The binder covers a patch on two helices and the adjoining residues of a YCII-related domain-containing protein from Actinomycetes. Methionine, valine, alanine and tryptophan side chains form a nonpolar center, bordered by arginine, lysine and glutamate.

Target: MDFVLLIHGDEMLWDAFSESERTRMAEAHRQFGRAMVMAGVKVKYGAGLTRSREGKLVRPDGPAVAGPYAVGREQIGGIWIIEVKSAEEAEAWARKMPYAPGDIVEVRPCDPTA

Starting antibody Fv: VH: QVQLQESGPGLVKPSETLSLTCTVSGFSVSDSFLHWVRQAPGKGLEWLGVIFYDGDTEYNTPFTSRLTISVDTSKNQFSLKLSSVTAADTAVYYCARQIGSPLEHWGQGTLVTVSS VL: EIVLTQSPDFQSVTPKEKVTITCRASQSVADLLHWYQQKPDQSPKLLIKHSDELHSGIPSRFSGSGSGTDFTLTINSLEAEDAATYYCQQIMDVPATFGQGTKLEIK

Computed backbone of the complex, before any changes:
């Protein structure tokens, strides 16, 4: 079964990271990905996202306008897509993810019919 | 037919380097995660380390300074080197192939004795 | 490091009996727990993968169950050839670890 792991957090806290803190978090995420691969998990995708202010909102008939979609400090900052046996396994992996202060990981099953 | 076979010297002197080769057939060494596991006489299984598709490795903590796992794709082999051995390194050494999560295919094992 | 503790360490068994072996993890491994059989002077052989999935070619008298921290291997009607040492293994966390083993001998 495929699951999305969405990292939610406060962008202002992320912006306050020093370069060394950013480097440590990037390495922690790399190590998290390696642990999953070693366990036999198919990691289909993993990426950190830029800040929401760099995003665009696109409608079918209009110009692209600046994000975020929902106004606020809490935004998605990263994504993993993994294939695991069960929701319990996906949640176990989510608990092992590196967290900045205040981060929350949303675990959502992918719709196989989509 | 998938096969793994360990080879190397059965006797190694203390302080020297233990060197083993696993020759595989029925698959390419570049297609699997490949492990070394050992078993001291009368004892349980001890995981030593793994080599990934991209040549990166992970080693069990006590062995990080002494253990090297490498691959030779042209010979379809991967190898173990363990430096500075002592009598505590006397064991049967197994190579194993990971499929998904478990170690599905195993070599026959080779006994290495560390003795003067 | 995740420690896997098996119970019992040793059991003397009679053919046709039901045998139960347990494996307890020091922290959750979800369903990422695998069972191996090792007969004397042989290499380990995969029996059960992902806690409860019987590996191809393994007799149906073997079954596995559990998730999280508590796992069970069951042999329903032991055969003489099942005299062996049984190991659980996790690979969710590095280092990959094995339980200490459970040895079954025929009475």
């Amino acid at each position: 079964m495929d699951f999305v792991l969405l990292i939610h957090g406060d962008e202002m806290l992320w912006d306050a990271f020093s370069e060394s803190e950013r480097t440590r978090m990037a390495e922690a995420h790399r190590q998290f990905g390696r642990a999953m691969v070693m366990a036999g998990v198919k990691v289909k995708y993993g990426a950190g996202l830029t800040r929401s202010r760099e995003g665009k909102l696109v409608r079918p008939d209009g110009p692209a306008v600046a994000g975020p979609y929902a106004v606020g400090r809490e935004q998605i900052g990263g994504i993993w897509i993994i294939e695991v046996k069960s929701a319990e396994e996906a949640e176990a992996w989510a608990r092992k993810m590196p967290y900045a202060p205040g981060d929350i990981v949303e675990v959502r099953p992918c719709d196989p019919t989509a | 037919q998938v096969q793994l076979q360990e080879s190397g010297p059965g006797l190694v002197k203390p302080s020297e380097t233990l060197s083993l080769t696993c020759t595989v057939s029925g698959f390419s060494v570049s297609d699997s995660f490949l492990h070394w596991v050992r078993q001291a006489p009368g004892k349980g299984l001890e995981w030593l380390g793994v080599i990934f598709y991209d040549g990166d490795t992970e080693y069990n903590t006590p062995f990080t300074s002494r253990l090297t796992i490498s691959v030779d794709t042209s010979k379809n082999q991967f190898s173990l080197k363990l430096s500075s051995v002592t009598a505590a390194d006397t064991a049967v050494y197994y190579c194993a192939r990971q499929i998904g999560s478990p170690l599905e295919h195993w070599g026959q094992g080779t006994l290495v004795t560390v003795s003067s | 490091e995740i420690v896997l503790t098996q119970s019992p360490d040793f059991q003397s068994v009679t053919p046709k009996e039901k045998v139960t072996i347990t494996c307890r993890a020091s922290q959750s491994v979800a369903d990422l727990l695998h069972w191996y059989q090792q007969k004397p002077d042989q290499s380990p052989k995969l029996l059960i993968k992902h806690s409860d999935e019987l590996h191809s070619g393994i007799p149906s008298r073997f079954s596995g169950s559990g998730s999280g921290t508590d796992f069970t291997l069951t042999i329903n009607s032991l055969e003489a050839e099942d005299a062996a040492t049984y190991y659980c293994q996790q690979i969710m966390d590095v280092p990959a670890t094995f339980g200490q083993g459970t040895k079954l001998e025929i009475k």

Every structure here is a prediction, and every outcome is inferred from those models with no measurement behind it. Binder residues are marked HC (heavy chain) or LC (light chain), and unmarked residues belong to the target. Numbering is sequential along each chain.

## Design 1: HC F33 and LC D93

HC F33→V shrinks a CDR-H1 ring that rests on V37 and M38, while LC D93→E lengthens a CDR-L3 acid paired with K96. The design ranks lower than the start, which remains the working design. Neither new side chain can be placed reliably. Lost nonpolar packing is a plausible cause, but the two effects cannot be separated.

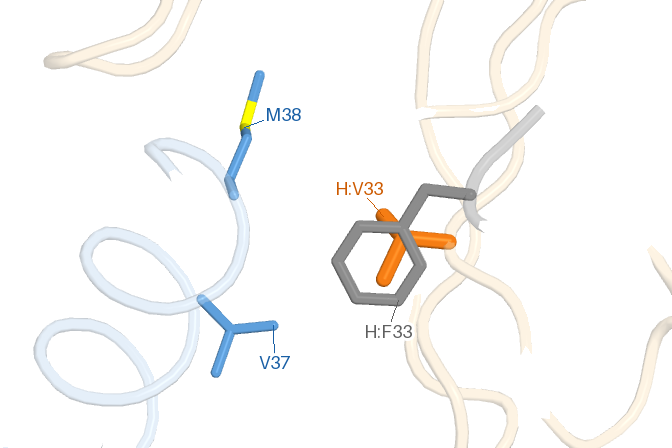
HC F33→V beside V37 and M38, with the old side chain in gray, the new one in orange and target residues in blue. These views use one predicted model apiece and draw its polar contacts as dashes; a bond that most other predictions lack is treated as absent in the text.

## Design 2: HC S101

HC S101→R replaces a CDR-H3 serine that hydrogen-bonds to the backbone of A39. Predicted affinity is lower, so serine stays. The model leaves the arginine's position uncertain, though a long, charged side chain may fit poorly so near the target backbone.

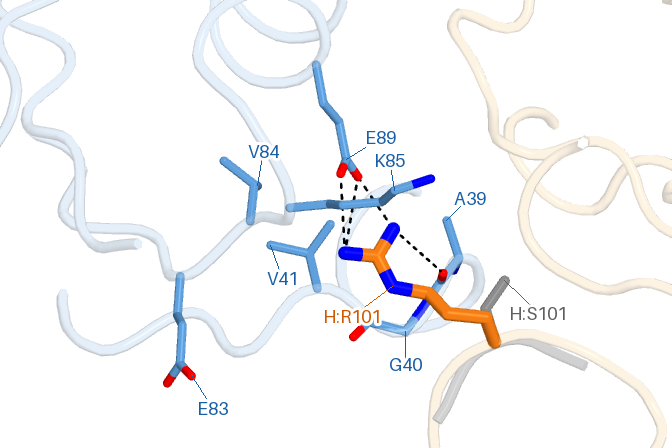
HC S101→R with A39, G40, V41 and nearby target residues.

## Design 3: HC D56

In CDR-H2, HC D56→I puts a branched hydrocarbon in place of an aspartate that lies against R34 and forms a salt bridge with it. This is predicted to destabilize the complex and is dropped. No dependable pose emerges, but isoleucine cannot pair with arginine's charge, which is the likely cost.

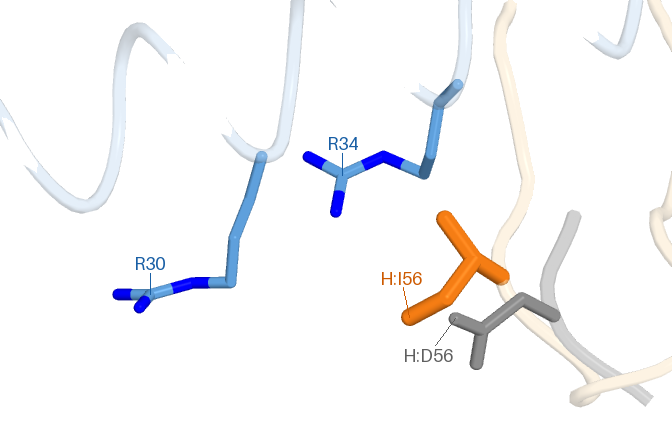
HC D56→I near R30 and R34.

## Design 4: LC I91 and LC M92

Two CDR-L3 neighbors change together: LC I91→V trims a residue touching M38 and A39, and LC M92→F replaces one lying on A92 and W93. The pair ranks higher and becomes the working design.

LC V91 retains only A39. LC F92 keeps A92 and W93, adding packing and a backbone hydrogen bond with K96. Elsewhere, HC E58 loses its salt bridge to R34. The broad ring may cover this helix better than methionine, although neither substitution is tested alone.

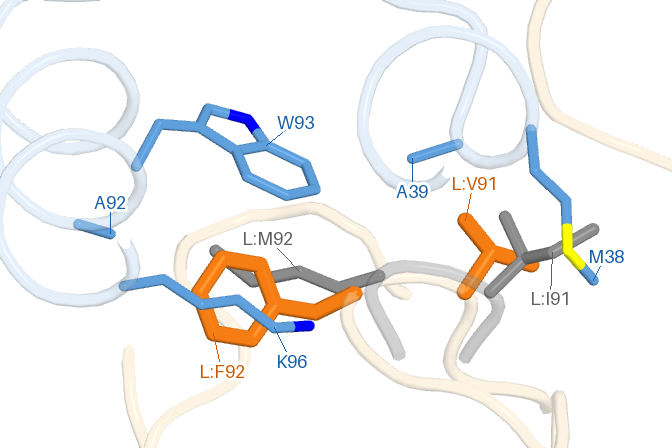
LC I91→V and LC M92→F against M38, A39, A92, W93 and K96.

## Design 5: LC E53

LC E53→D shortens a CDR-L2 acid that forms a salt bridge with K85. Predicted affinity is essentially unchanged, and the working design keeps glutamate. Aspartate makes no persistent target contact. The bridge may be dispensable because LC D31 and LC D52 also pair with K85.

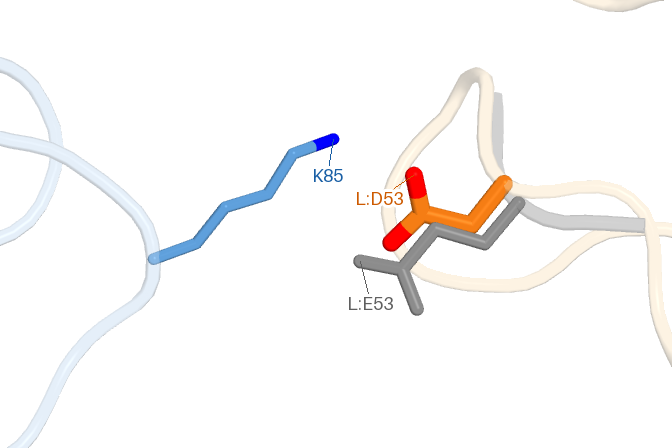
LC E53→D beside K85.

## Design 6: LC D52

The adjacent substitution, LC D52→Q, removes the charge from another salt-bridge partner of K85. The design ranks lower and is set aside. Glutamine finds no lasting hold on the target, and the backbone hydrogen bond between LC H50 and K85 also disappears. The aspartate may therefore help seat the loop as well as supply charge.

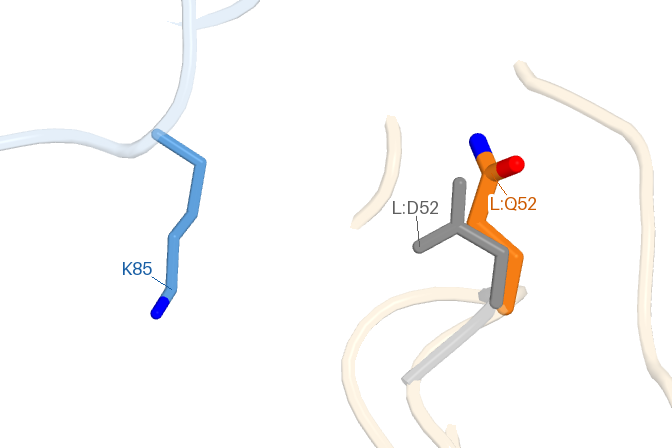
LC D52→Q beside K85.

## Design 7: LC A96

LC A96→P changes a CDR-L3 alanine that only grazes M38. Predicted affinity is higher, and proline joins the working design.

Its ring packs on M38, as HC E58 now does, and LC V94 reaches A35. In exchange, HC D56 stops packing on R34, and hydrogen bonds from LC S67 to E88 and from LC F92 to K96 are lost. Fuller enclosure of the methionine, perhaps with a stiffer loop, appears to outweigh those losses.

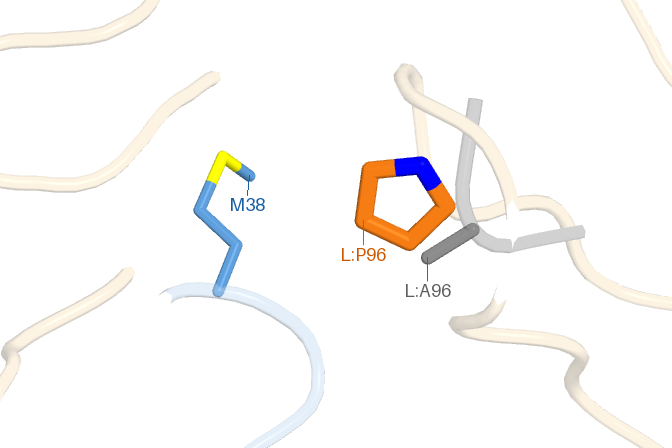
LC A96→P next to M38.

## Design 8: LC D93

LC D93→N turns the acid paired with K96 into a neutral amide of similar size. It ranks about level with the working design and is not adopted. A hydrogen bond to K96 replaces the salt bridge, suggesting that a short polar partner is enough here.

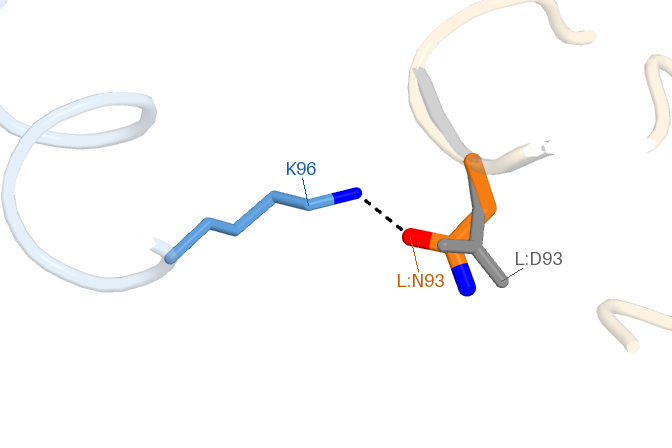
LC D93→N beside K96.

## Design 9: HC S101 and LC F92

HC S101→T adds a methyl group to the serine bonded to the A39 backbone, and LC F92→W enlarges the ring on A92, W93 and K96. Predicted affinity is far lower, and both are discarded. The modelled placements are too uncertain to explain why. Crowding at either site is possible.

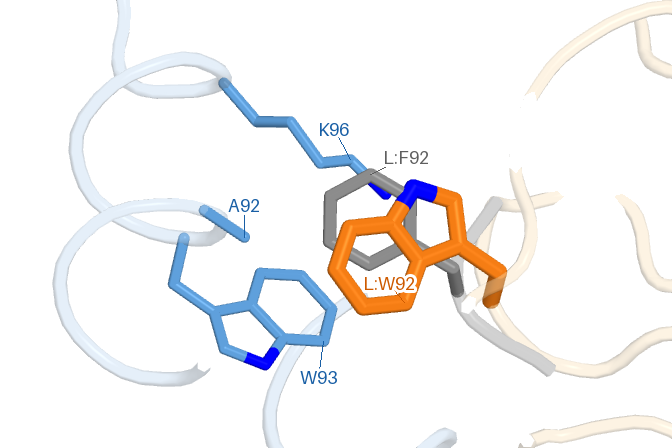
LC F92→W with A92, W93 and K96.

## Design 10: HC V50 and HC E58

HC V50→W enlarges a CDR-H2 residue touching M38. HC E58→D shortens an acid that packs on M38 and, in the working design, again bridges to R34. Together they are predicted to destabilize the complex strongly, so neither is kept.

Tryptophan contacts V37 and M38, but aspartate only brushes R34 and M38, and HC F52 loses M38. The bulky ring may disturb the packing around the methionine, the shorter acid may lack reach, or both.

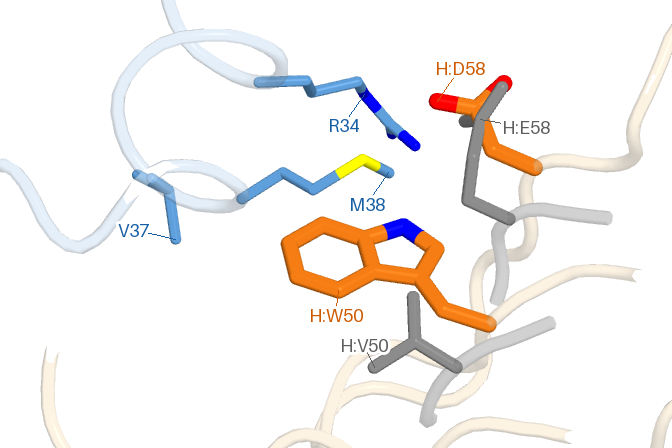
HC V50→W and HC E58→D around R34, V37 and M38.

## Design 11: HC F33 and HC F52

HC F33→V returns, now with HC F52→Q. At this stage the first ring touches V37, and the second lies on R34 and M38. The combination ranks lower, leaving the working design as it is.

Valine scarcely reaches V37, while glutamine packs there and hydrogen-bonds to the R34 backbone. HC D56 gains packing on R34 and HC Q98 gains contacts with V37 and M38, but LC D52 loses its bridge to K85. The new contacts probably fail to replace the aromatic surface, though neither ring's share is isolated.

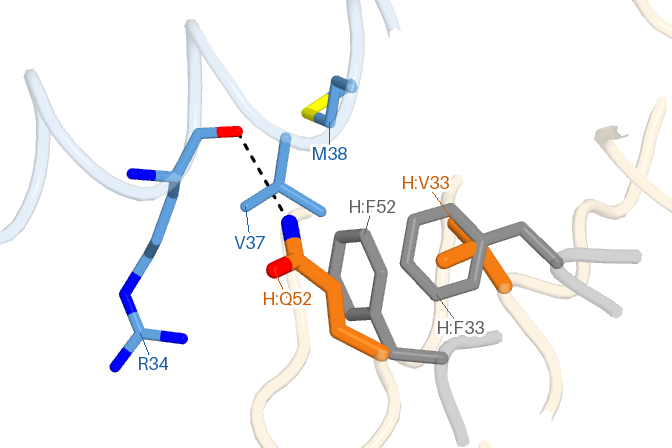
HC F33→V and HC F52→Q with R34, V37 and M38.

## Design 12: LC L32

LC L32→Y replaces a CDR-L1 leucine that sits against E89 and W93. The substitution is predicted to stabilize the complex and is carried forward.

Tyrosine keeps that packing, extends to A39 and V41, and hydrogen-bonds to E89 and W93. LC D31 also settles against E89. The ring seems to span the space between the helices, with its hydroxyl meeting polar groups that leucine cannot satisfy.

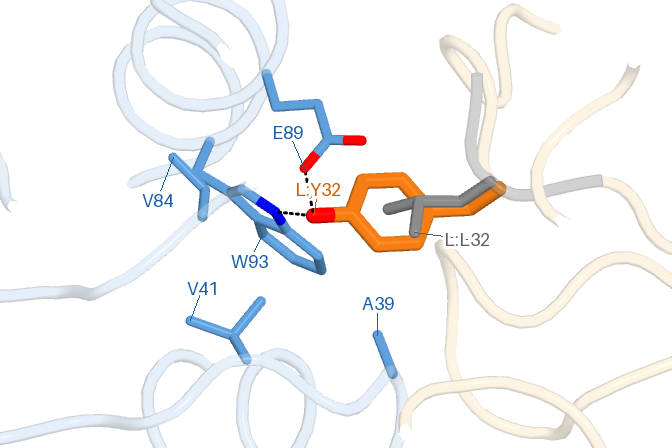
LC L32→Y among A39, V41, V84, E89 and W93.

## Design 13: LC Y32

LC Y32→E exchanges that tyrosine, in contact with A39, V41, E89 and W93, for an acid. The design ranks far lower, and tyrosine stays. Glutamate loses the ring's contacts and puts a negative charge near E89, on which LC D31 no longer packs. Repulsion probably compounds the lost packing.

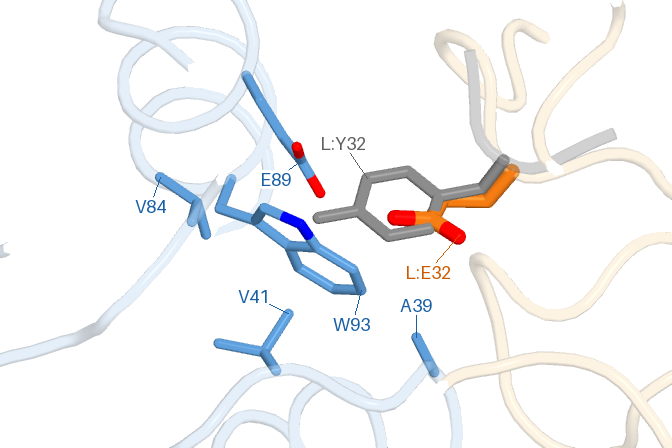
LC Y32→E among A39, V41, V84, E89 and W93.

## Design 14: LC V91

LC V91→F introduces a ring where valine touches A39. Predicted affinity is lower, so valine is retained. Phenylalanine reaches M38 as well as A39, and contacts alone do not explain the decline. Space may be limited, which would be consistent with the earlier move from isoleucine to valine.

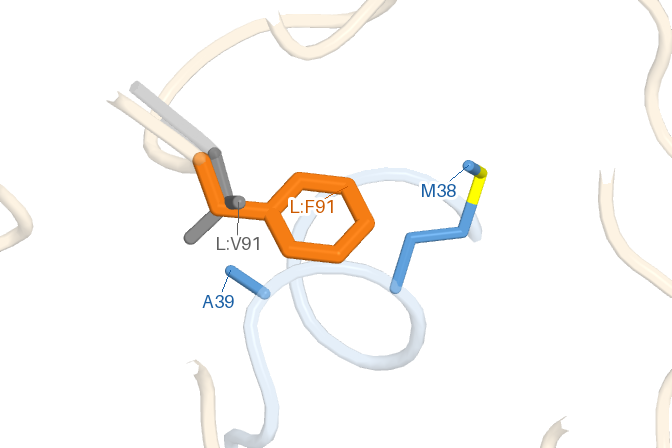
LC V91→F beside M38 and A39.

## Design 15: LC Y32

LC Y32→N substitutes a small neutral amide for the ring that spans A39, V41, E89 and W93. A large destabilization is predicted, and the substitution is rejected.

Asparagine keeps only a hydrogen bond to E89. LC F92 regains its backbone bond with K96, but HC E58 loses its bridge to R34 and LC D31 its packing on E89. Since a neutral residue also fares badly, tyrosine's advantage likely depends on filling this space.

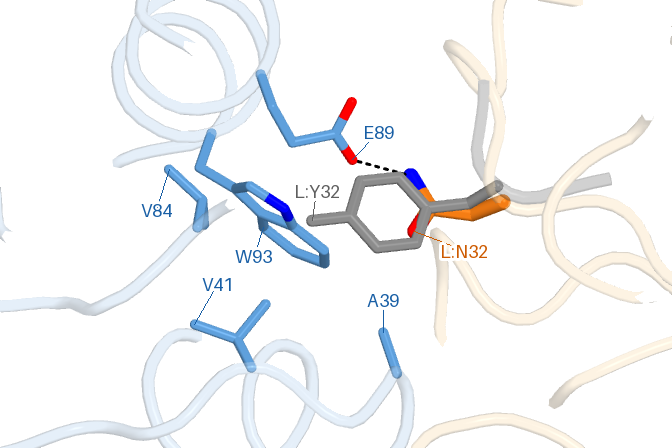
LC Y32→N among A39, V41, V84, E89 and W93.

## The resulting design

Design 12 is the best overall and ranks far higher than the start. It carries LC L32→Y, LC I91→V, LC M92→F and LC A96→P, and its interface is predicted with confidence.

Final sequence: VH: QVQLQESGPGLVKPSETLSLTCTVSGFSVSDSFLHWVRQAPGKGLEWLGVIFYDGDTEYNTPFTSRLTISVDTSKNQFSLKLSSVTAADTAVYYCARQIGSPLEHWGQGTLVTVSS VL: EIVLTQSPDFQSVTPKEKVTITCRASQSVADYLHWYQQKPDQSPKLLIKHSDELHSGIPSRFSGSGSGTDFTLTINSLEAEDAATYYCQQVFDVPPTFGQGTKLEIK

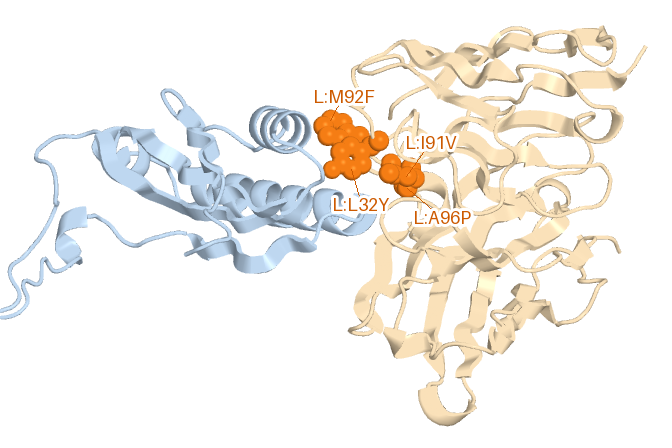
The whole final complex, with the target in pale blue, the binder in pale orange and side chains that differ from the start as orange spheres.

## What the predictions favor

The models favor a close nonpolar enclosure of M38 by HC W47, HC V50, HC F52, LC V94 and LC P96, with HC F33 on V37. At LC 32 they prefer tyrosine, which combines packing across both helices with hydrogen bonds to E89 and W93. A small aliphatic residue at LC 91 and phenylalanine at LC 92 are supported as a pair. HC Q98 and HC S101 supply hydrogen bonds to the target backbone.

At the rim, the predictions favor acids facing R34 and K85, most clearly HC D56 and LC D52, although the latter's bridge is absent from the final model. LC 53 tolerates a shorter acid, and LC 93 a neutral amide.

They disfavor glutamate or asparagine at LC 32, phenylalanine at LC 91 and arginine at HC 101. On evidence from paired substitutions only, they also argue against tryptophan at HC 50 or LC 92, threonine at HC 101, a shorter acid at HC 58, and removing the rings at HC 33 and HC 52.